# Side-chain swaps in a nanobody designed against ribosomal protein bS6

The only tryptophan in the small ribosomal subunit protein bS6 from Ignavibacteria lies on a β-sheet, among leucines and other aromatic residues bordered by charged side chains. This face of the protein is the target of the nanobody examined here. All structures and changes in binding described below are computational predictions, not experimental observations.

The target sequence is: MSNNIYESAVLINAVLDDEQIQSQVSKIKDAITSNNGVIKEIEDWGRKRLAYPINKSKIGYYVFYRYEAQNTTIAKLERMFNLDEQILRYLTLKLDNNALEYLEQKKSEAAKKVEEEEKSNSPTEKQADSSDDKEQKDV

The starting nanobody is: EVQLVESGGGLVQPGGSLTLSCAASGFTISSYHMAWYRQAPGKKRELVAFIFSDGAPGYMDSVKGRFTISRDNAKNSVYLQMNSLRAEDTAVYYCAAVEDGGSDASWGQGTLVTVSS

In silico complex, binder last:
């Protein structure tokens, strides 16, 4: 199943002690995975002084999540974020289709290059039928 | 019409500096979270830095200590100061805006930064 790539930065109330903060970090991770999301990266950025107070707090605890998920998963996560009083702010961004198209184009170019190398030495790619192709030389 | 326009990209030698600007029009950024992303050839678009509507910034580890994000709500603009640039910083840099509580982003068209000797 093809998922979208999302990145969330979450600002947790830094008044919480370290154990409570790690419980919040795990709660978010579990919400992602329980809704068919796949975690790619979690970065715990720790306590940072804020440039401006948020709800009178001058310190926040930052955690960053990169994950694959469906749009419906995002709606559920953001509802949870909005209801959790210990999550002060969040930012979720979906990578757009340009990033995905770019990766596919690069994969196609790499495969074409490998095919050309295989033609000089490979029994399997004798038949060439991608673009531009007498270079497609039956490889 | 809602627009984000990046500027300040260019060619720079390793170790150099650039300042990127993102000017917003058609909305005021005061209630928006703002972010810089970049996309290098063959790579996924990746977050570089972000700044919440109330000014709290964040940075990916790869740029922490070298890049600084700031916002100027009076000028309706966001900036990325890039110092100690490396070849791996070469990318198209995109400004993004997300309204507080939302997940749909407005994106700029990008500005190219090339770091090459």
């Amino acid at each position: 199943m093809s998922n979208n790539i999302y990145e969330s930065a979450v600002l947790i109330n830094a008044v919480l002690d370290d154990e409570q903060i790690q419980s919040q970090v795990s709660k978010i991770k579990d919400a992602i995975t329980s809704n068919n999301g796949v975690i790619k990266e979690i970065e715990d950025w720790g306590r940072k002084r804020l440039a401006y107070p948020i709800n009178k707090s001058k310190i926040g605890y930052y955690v960053f999540y990169r994950y694959e998920a469906q749009n419906t998963t995002i709606a559920k996560l953001e509802r949870m974020f909005n209801l959790d009083e210990q999550i002060l702010r969040y930012l979720t961004l979906k990578l757009d289709n340009n990033a995905l198209e770019y990766l596919e184009q690069k994969k196609s170019e790499a495969a074409k290059k490998v095919e050309e190398e295989e033609k000089s030495n490979s029994p399997t790619e004798k038949q060439a039928d991608s673009s531009d192709d007498k270079e497609q030389k039956d490889v | 019409e809602v627009q984000l326009v990046e500027s300040g990209g260019g060619l720079v030698q390793p170790g150099g500096s650039l300042t990127l600007s993102c000017a917003a029009s058609g909305f005021t950024i005061s209630s928006y979270h703002m972010a810089w992303y970049r996309q290098a050839p063959g790579k996924k678009r990746e977050l570089v830095a972000f700044i919440f509507s109330d000014g709290a910034p964040g940075y990916m580890d790869s740029v922490k200590g070298r890049f600084t994000i700031s916002r100027d709500n009076a000028k309706n603009s966001v900036y990325l100061q890039m110092n100690s640039l490396r070849a791996e910083d070469t990318a198209v840099y995109y400004c993004a805006a997300v309204e507080d509580g939302g997940s749909d982003a407005s994106w700029g068209q990008g500005t190219l930064v090339t770091v090459s000797s």

Residues are numbered sequentially along each chain, not by an antibody scheme. At the outset, the binder's Phe50 rests against that tryptophan, Trp45, and against target Ala9, Tyr62 and Leu91. Nearby, binder Phe52 covers target Leu11, Arg89, Tyr90 and Leu91. Each variant is made from and compared with the best design so far, called the parent.

## Glutamine in place of Ala105

Ala105, in the binder's CDR3, only grazes target Leu93. With glutamine here, predicted binding is much stronger, and the variant becomes the parent. Gln105 lies against target Leu93 and Lys94 and hydrogen-bonds to the Lys94 backbone. Its length and amide group probably let it fasten CDR3 to a strand that alanine hardly reaches.

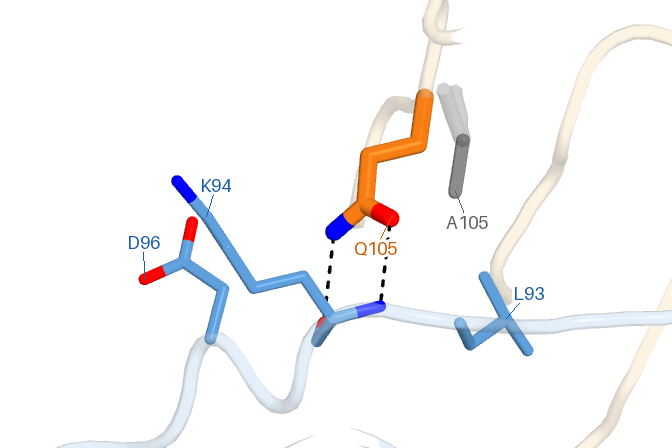
Glutamine (orange) in place of binder Ala105 (gray), with target Leu93, Lys94 and Asp96 (blue). Each close-up shows one of several predicted models, with close polar atoms joined by dashes; the text goes by what most predictions agree on, which may be fewer bonds.

## Leucine, lysine and tryptophan in place of His33, Phe50 and Gly101

In CDR1, His33 hydrogen-bonds to the backbone of target Tyr90 and touches Leu91. Phe50 in CDR2 covers the hydrophobic patch on the sheet, while Gly101 in CDR3 brushes target Tyr90. After the three swaps, the modelled interface deteriorates sharply. The nanobody can no longer be placed reliably, so its new contacts are unknown. Burying a charged lysine in the patch is a plausible cost, although the swaps cannot be judged separately here.

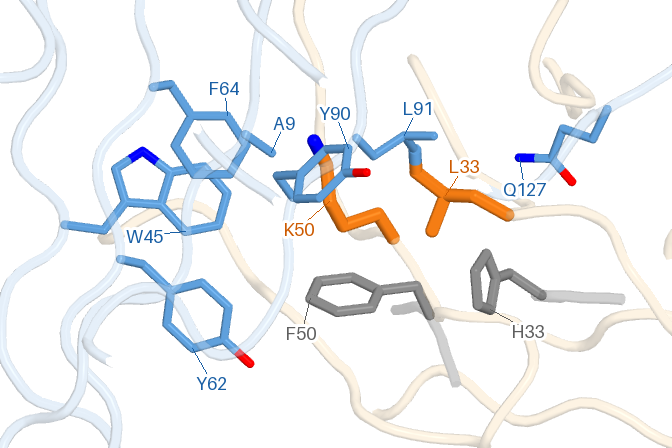
Lysine and leucine in place of binder Phe50 and His33, with target residues including Trp45, Tyr62, Tyr90 and Leu91.

## Proline in place of Gln105

The parent's Gln105 touches target Leu93 and Lys94 and bonds to the latter's backbone. The proline variant is predicted to bind more weakly. Proline still meets both residues but cannot donate a hydrogen bond, and the bond from binder His33 to target Tyr90 also disappears. Packing alone seems an incomplete substitute for the amide.

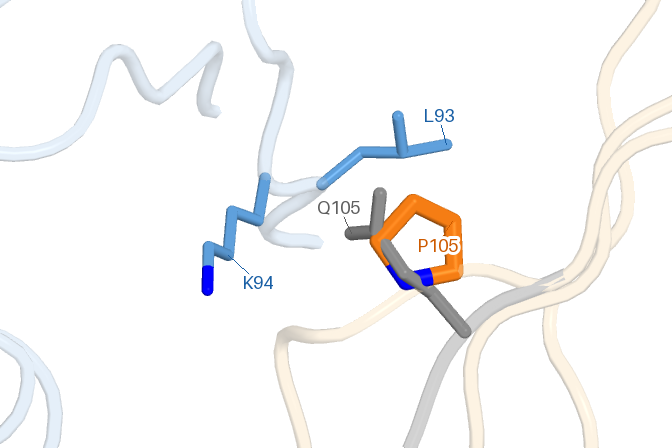
Proline in place of binder Gln105 beside target Leu93 and Lys94, with the parent laid onto the new pose.

## Glycine in place of Gln105

This swap removes the side chain that reaches target Leu93 and Lys94. The modelled interaction gets weaker, so glutamine stays. Glycine scarcely meets either residue, and binder Phe50 and Phe52 lose some of their packing. A new salt bridge between binder Asp61 and target Lys48 apparently fails to make up for these losses and the missing hydrogen bond.

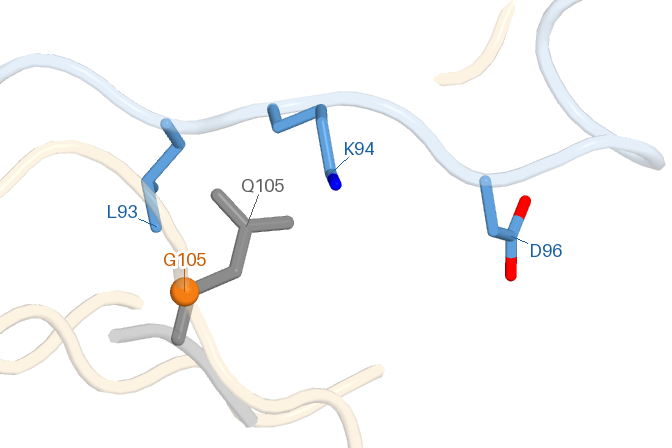
Glycine in place of binder Gln105, with target Leu93, Lys94 and Asp96.

## Phenylalanine in place of His33

His33, which bonds to the backbone of target Tyr90 and leans on Leu91, is now changed alone. Phenylalanine is predicted to destabilize the complex severely, and no dependable binding arrangement emerges. It is aromatic like histidine, but larger and without ring nitrogens for hydrogen bonding. The earlier leucine also lacks a polar group, suggesting that this position needs one.

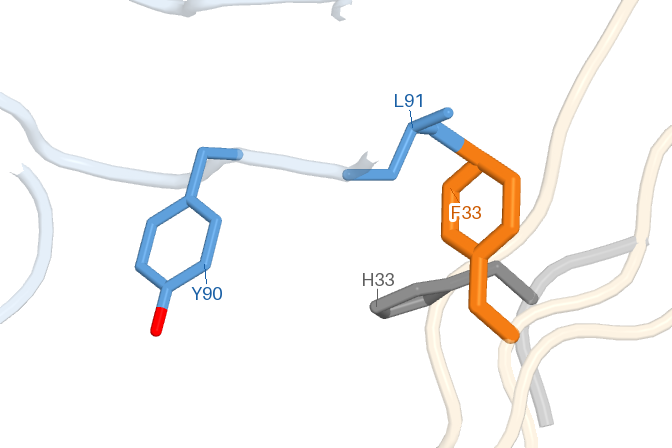
Phenylalanine in place of binder His33, with target Tyr90 and Leu91.

## Methionine in place of Val98

In the parent, Val98 of CDR3 sits against target Leu93. Predicted binding is weaker with methionine. The longer side chain reaches target Leu91 as well, but binder Phe52 loses contact with target Leu11. Methionine may unsettle the neighbouring packing, and it is generally costlier to immobilize than compact valine.

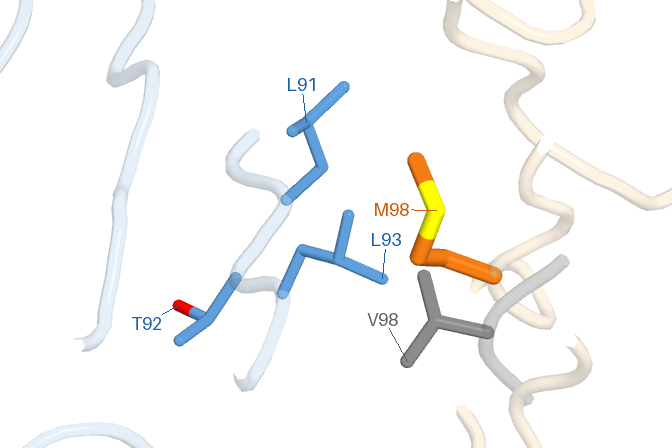
Methionine in place of binder Val98, with target Leu91, Thr92 and Leu93.

## Tyrosine in place of Ser53

Ser53 in CDR2 has no lasting contact with the target. The modelled interface improves with tyrosine, which is carried forward alongside Gln105. Tyr53 lies against target Arg89, already the salt-bridge partner of binder Asp54. An aromatic ring suits arginine's flat, positively charged end and its aliphatic stem, which may explain the gain.

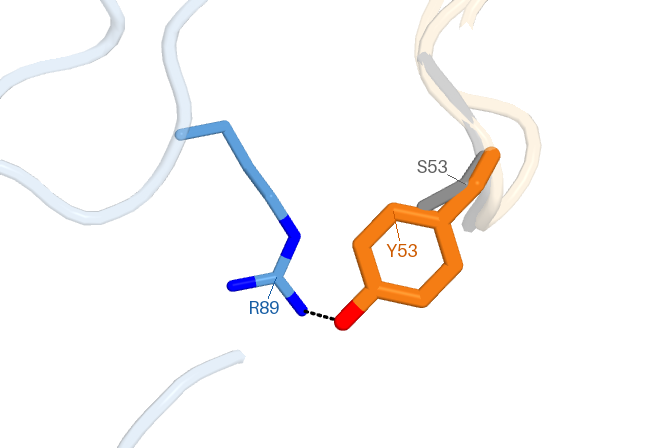
Tyrosine in place of binder Ser53 beside target Arg89, with the parent laid onto the new pose.

## Alanine in place of Gln105

With Tyr53 present, the original alanine replaces the glutamine that engages target Leu93 and the Lys94 backbone. The modelled interaction gets much weaker. Alanine keeps only the Leu93 contact, and the nanobody shifts on the target. Alanine, proline and glycine all lack the hydrogen bond to that backbone, supporting the inference that it is glutamine's main advantage.

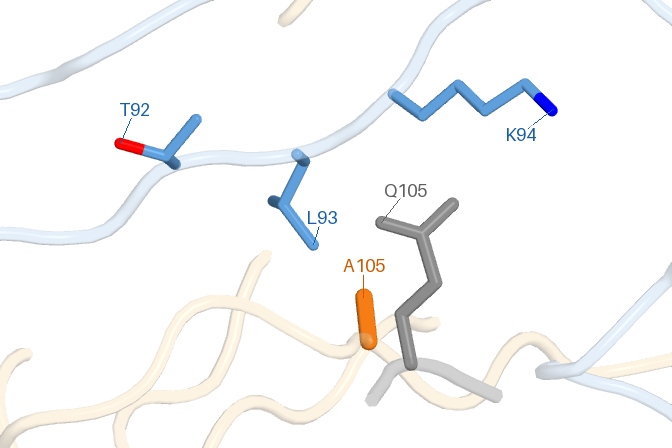
Alanine in place of binder Gln105, with target Thr92, Leu93 and Lys94.

## Asparagine in place of Gly102

Gly102 in CDR3 skims target Glu78 and Tyr90. With asparagine, predicted binding is essentially unchanged, and the parent is retained. The new side chain makes the same marginal contacts, so it probably has little opportunity to contribute.

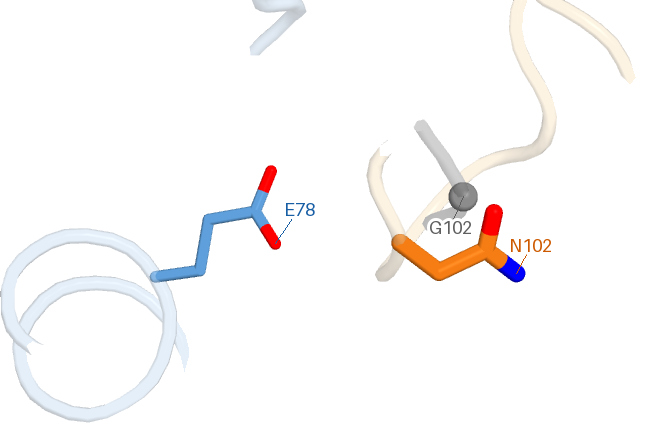
Asparagine in place of binder Gly102, with target Glu78.

## Asparagine in place of Ser31

Ser31 in CDR1 has no consistent partner on the target. The asparagine variant is predicted to bind about as tightly as the parent and is not kept. Although the nanobody moves, Asn31 finds no partner either, as expected for a position outside the interface.

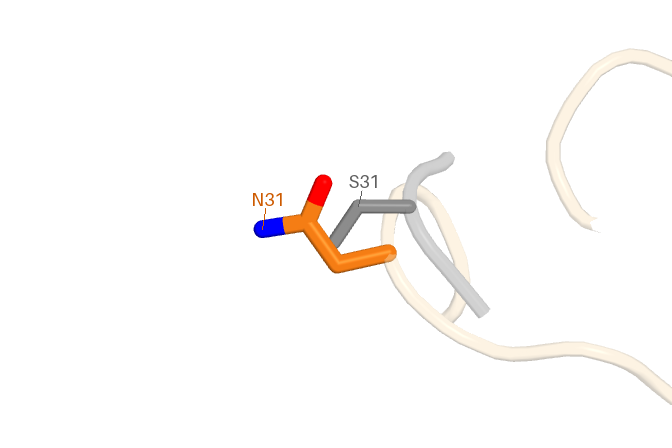
Asparagine in place of binder Ser31, with no target residue near enough to be drawn.

## Aspartate in place of Tyr53

The parent's Tyr53 rests on target Arg89. With aspartate, the modelled interface deteriorates greatly. Asp53 does form a salt bridge to Arg89, but the nanobody shifts and binder Asp54 loses a backbone hydrogen bond to target Tyr52. A second carboxylate beside Asp54 may strain the loop through repulsion, while offering little to an arginine that is already paired.

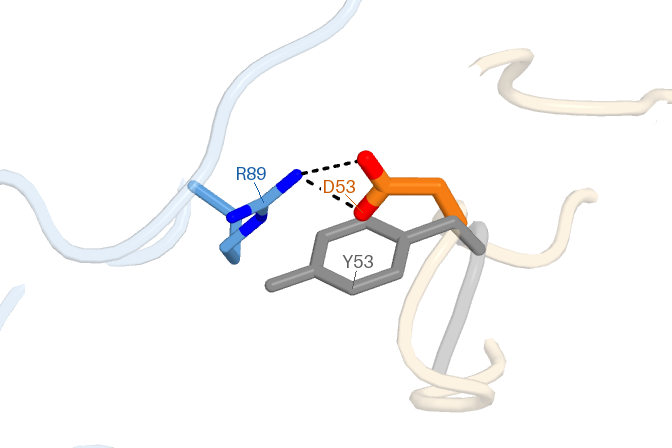
Aspartate in place of binder Tyr53, with target Arg89.

## Arginine, alanine and tryptophan in place of Asp54, Gly58 and Tyr59

All three positions lie in CDR2. Asp54 pairs with target Arg89 and both touches and hydrogen-bonds to target Tyr52, whereas Gly58 and Tyr59 just reach target Trp45. This variant is predicted to bind far more weakly.

In the displaced complex, Arg54 lies near target Arg89, Ala58 meets target Tyr62, and Trp59 has no stable contact. Binder Phe50 and Tyr53 also part from target Trp45 and Arg89, respectively. Turning a salt bridge into a repulsion is a likely cause, though no variant isolates that swap.

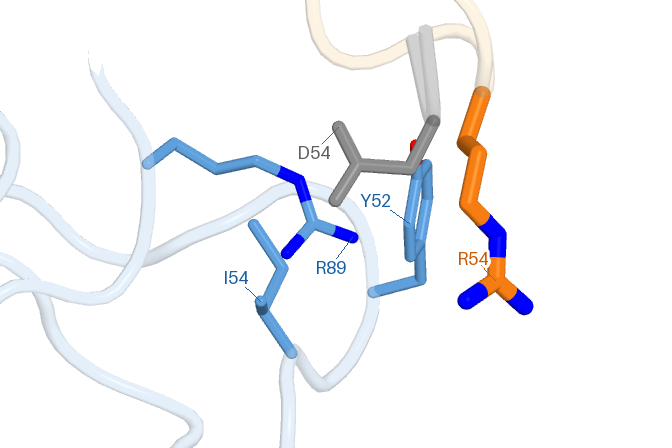
Arginine in place of binder Asp54, with target Tyr52, Ile54 and Arg89.

## Glutamate in place of Gly58

Gly58, with its faint contact to target Trp45, is next swapped alone. Glutamate is predicted to destabilize the complex. It bonds to the backbone of target Ala51 and touches Tyr62, but the nanobody moves. Binder His33 loses its bond to target Tyr90, and binder Phe52 leaves target Leu11 and Tyr90. Both side chains tried at position 58 meet target Tyr62 in a shifted complex, so glycine may be what lets CDR2 sit close to the sheet.

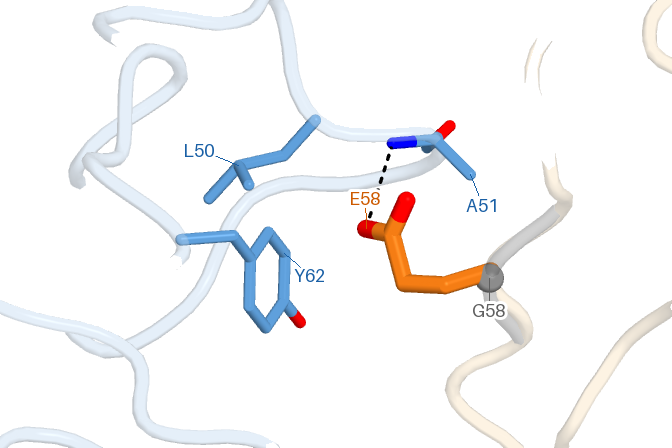
Glutamate in place of binder Gly58 beside target Leu50, Ala51 and Tyr62, with the parent laid onto the new pose.

## Isoleucine in place of Ala56, and asparagines in place of Gly102 and Ser103

Ala56 in CDR2 lightly touches target Tyr62. In CDR3, Gly102 grazes target Glu78 and Tyr90, and Ser103 makes no persistent contact. With the three swaps, the modelled interaction gets stronger, and all pass into the new parent.

The nanobody repositions, with Ile56 nestled against Leu50, Tyr52 and Ile54 of a target loop. Asn102 only brushes target Glu78, as Asn103 does target Ile74 and Glu78. Hydrophobic packing by isoleucine is a plausible explanation, especially as Asn102 alone is neutral, but the gain can be assigned only to the combination.

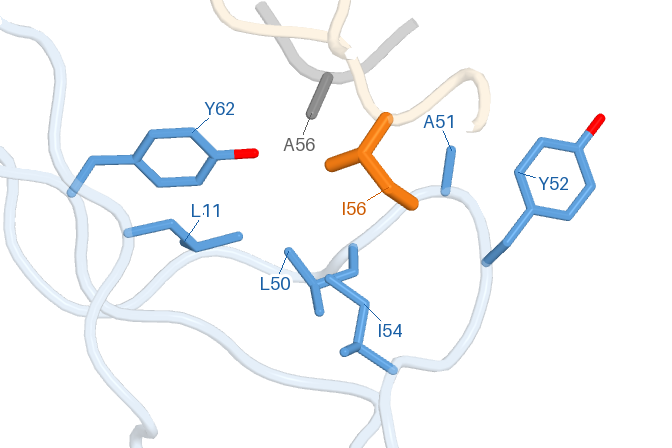
Isoleucine in place of binder Ala56, with target residues including Leu50, Tyr52, Ile54 and Tyr62.

## Tyrosine in place of Ile56

The parent's Ile56 contacts target Leu50, Tyr52 and Ile54. Tyrosine leaves predicted binding about the same, so isoleucine stays. Tyr56 covers the same residues and adds hydrogen bonds to the backbone of target Tyr52 and Pro53 as the nanobody shifts. These bonds may merely repay the cost of stripping water from the polar groups.

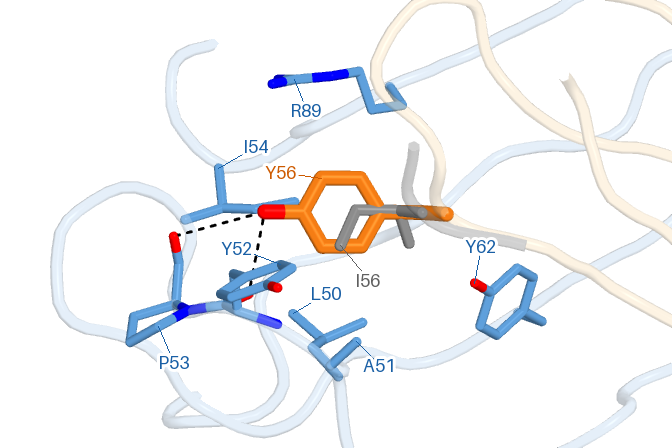
Tyrosine in place of binder Ile56, with target residues including Leu50, Tyr52, Pro53 and Ile54.

## The design with Tyr53, Ile56, Asn102, Asn103 and Gln105

The best design overall carries these five swaps. It has a confidently modelled interface and is predicted to bind much more tightly than the starting nanobody.

Its sequence is: EVQLVESGGGLVQPGGSLTLSCAASGFTISSYHMAWYRQAPGKKRELVAFIFYDGIPGYMDSVKGRFTISRDNAKNSVYLQMNSLRAEDTAVYYCAAVEDGNNDQSWGQGTLVTVSS

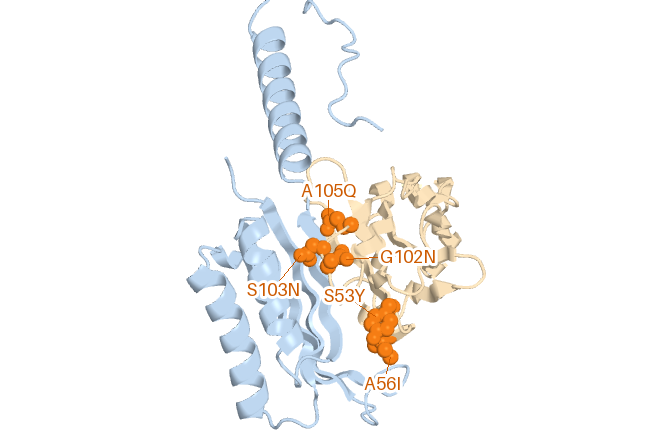
The whole final complex, with the target pale blue, the binder pale orange and the side chains that differ from the start as orange spheres.

The predictions favor a binder that covers the target's hydrophobic sheet and hydrogen-bonds to the backbone of one strand. Binder Phe50 and Phe52 supply the aromatic core, and a compact Val98 meets target Leu93. Framework residues extend the surface, with Tyr37 bonding to target Glu7 and Met60 resting on target Trp45 and Phe64. The best-supported requirements are polar: His33 and Gln105, which reach the backbone of target Tyr90 and Lys94.

In CDR2, the predictions favor an aromatic residue at 53 and an acidic one at 54 around target Arg89, and glycine at 58. A large side chain at 56, either isoleucine or tyrosine, appears to suit the target's loop. Asparagine alone at binder position 31 or 102 makes little difference.

The changes to avoid are removing the polar groups at binder positions 33 and 105, lengthening 98, adding an acid at 53 or 58 and, on the less direct evidence of combined swaps, placing positive charge at 50 or 54. In these models, a new contact does not pay when it costs the established packing and hydrogen bonds.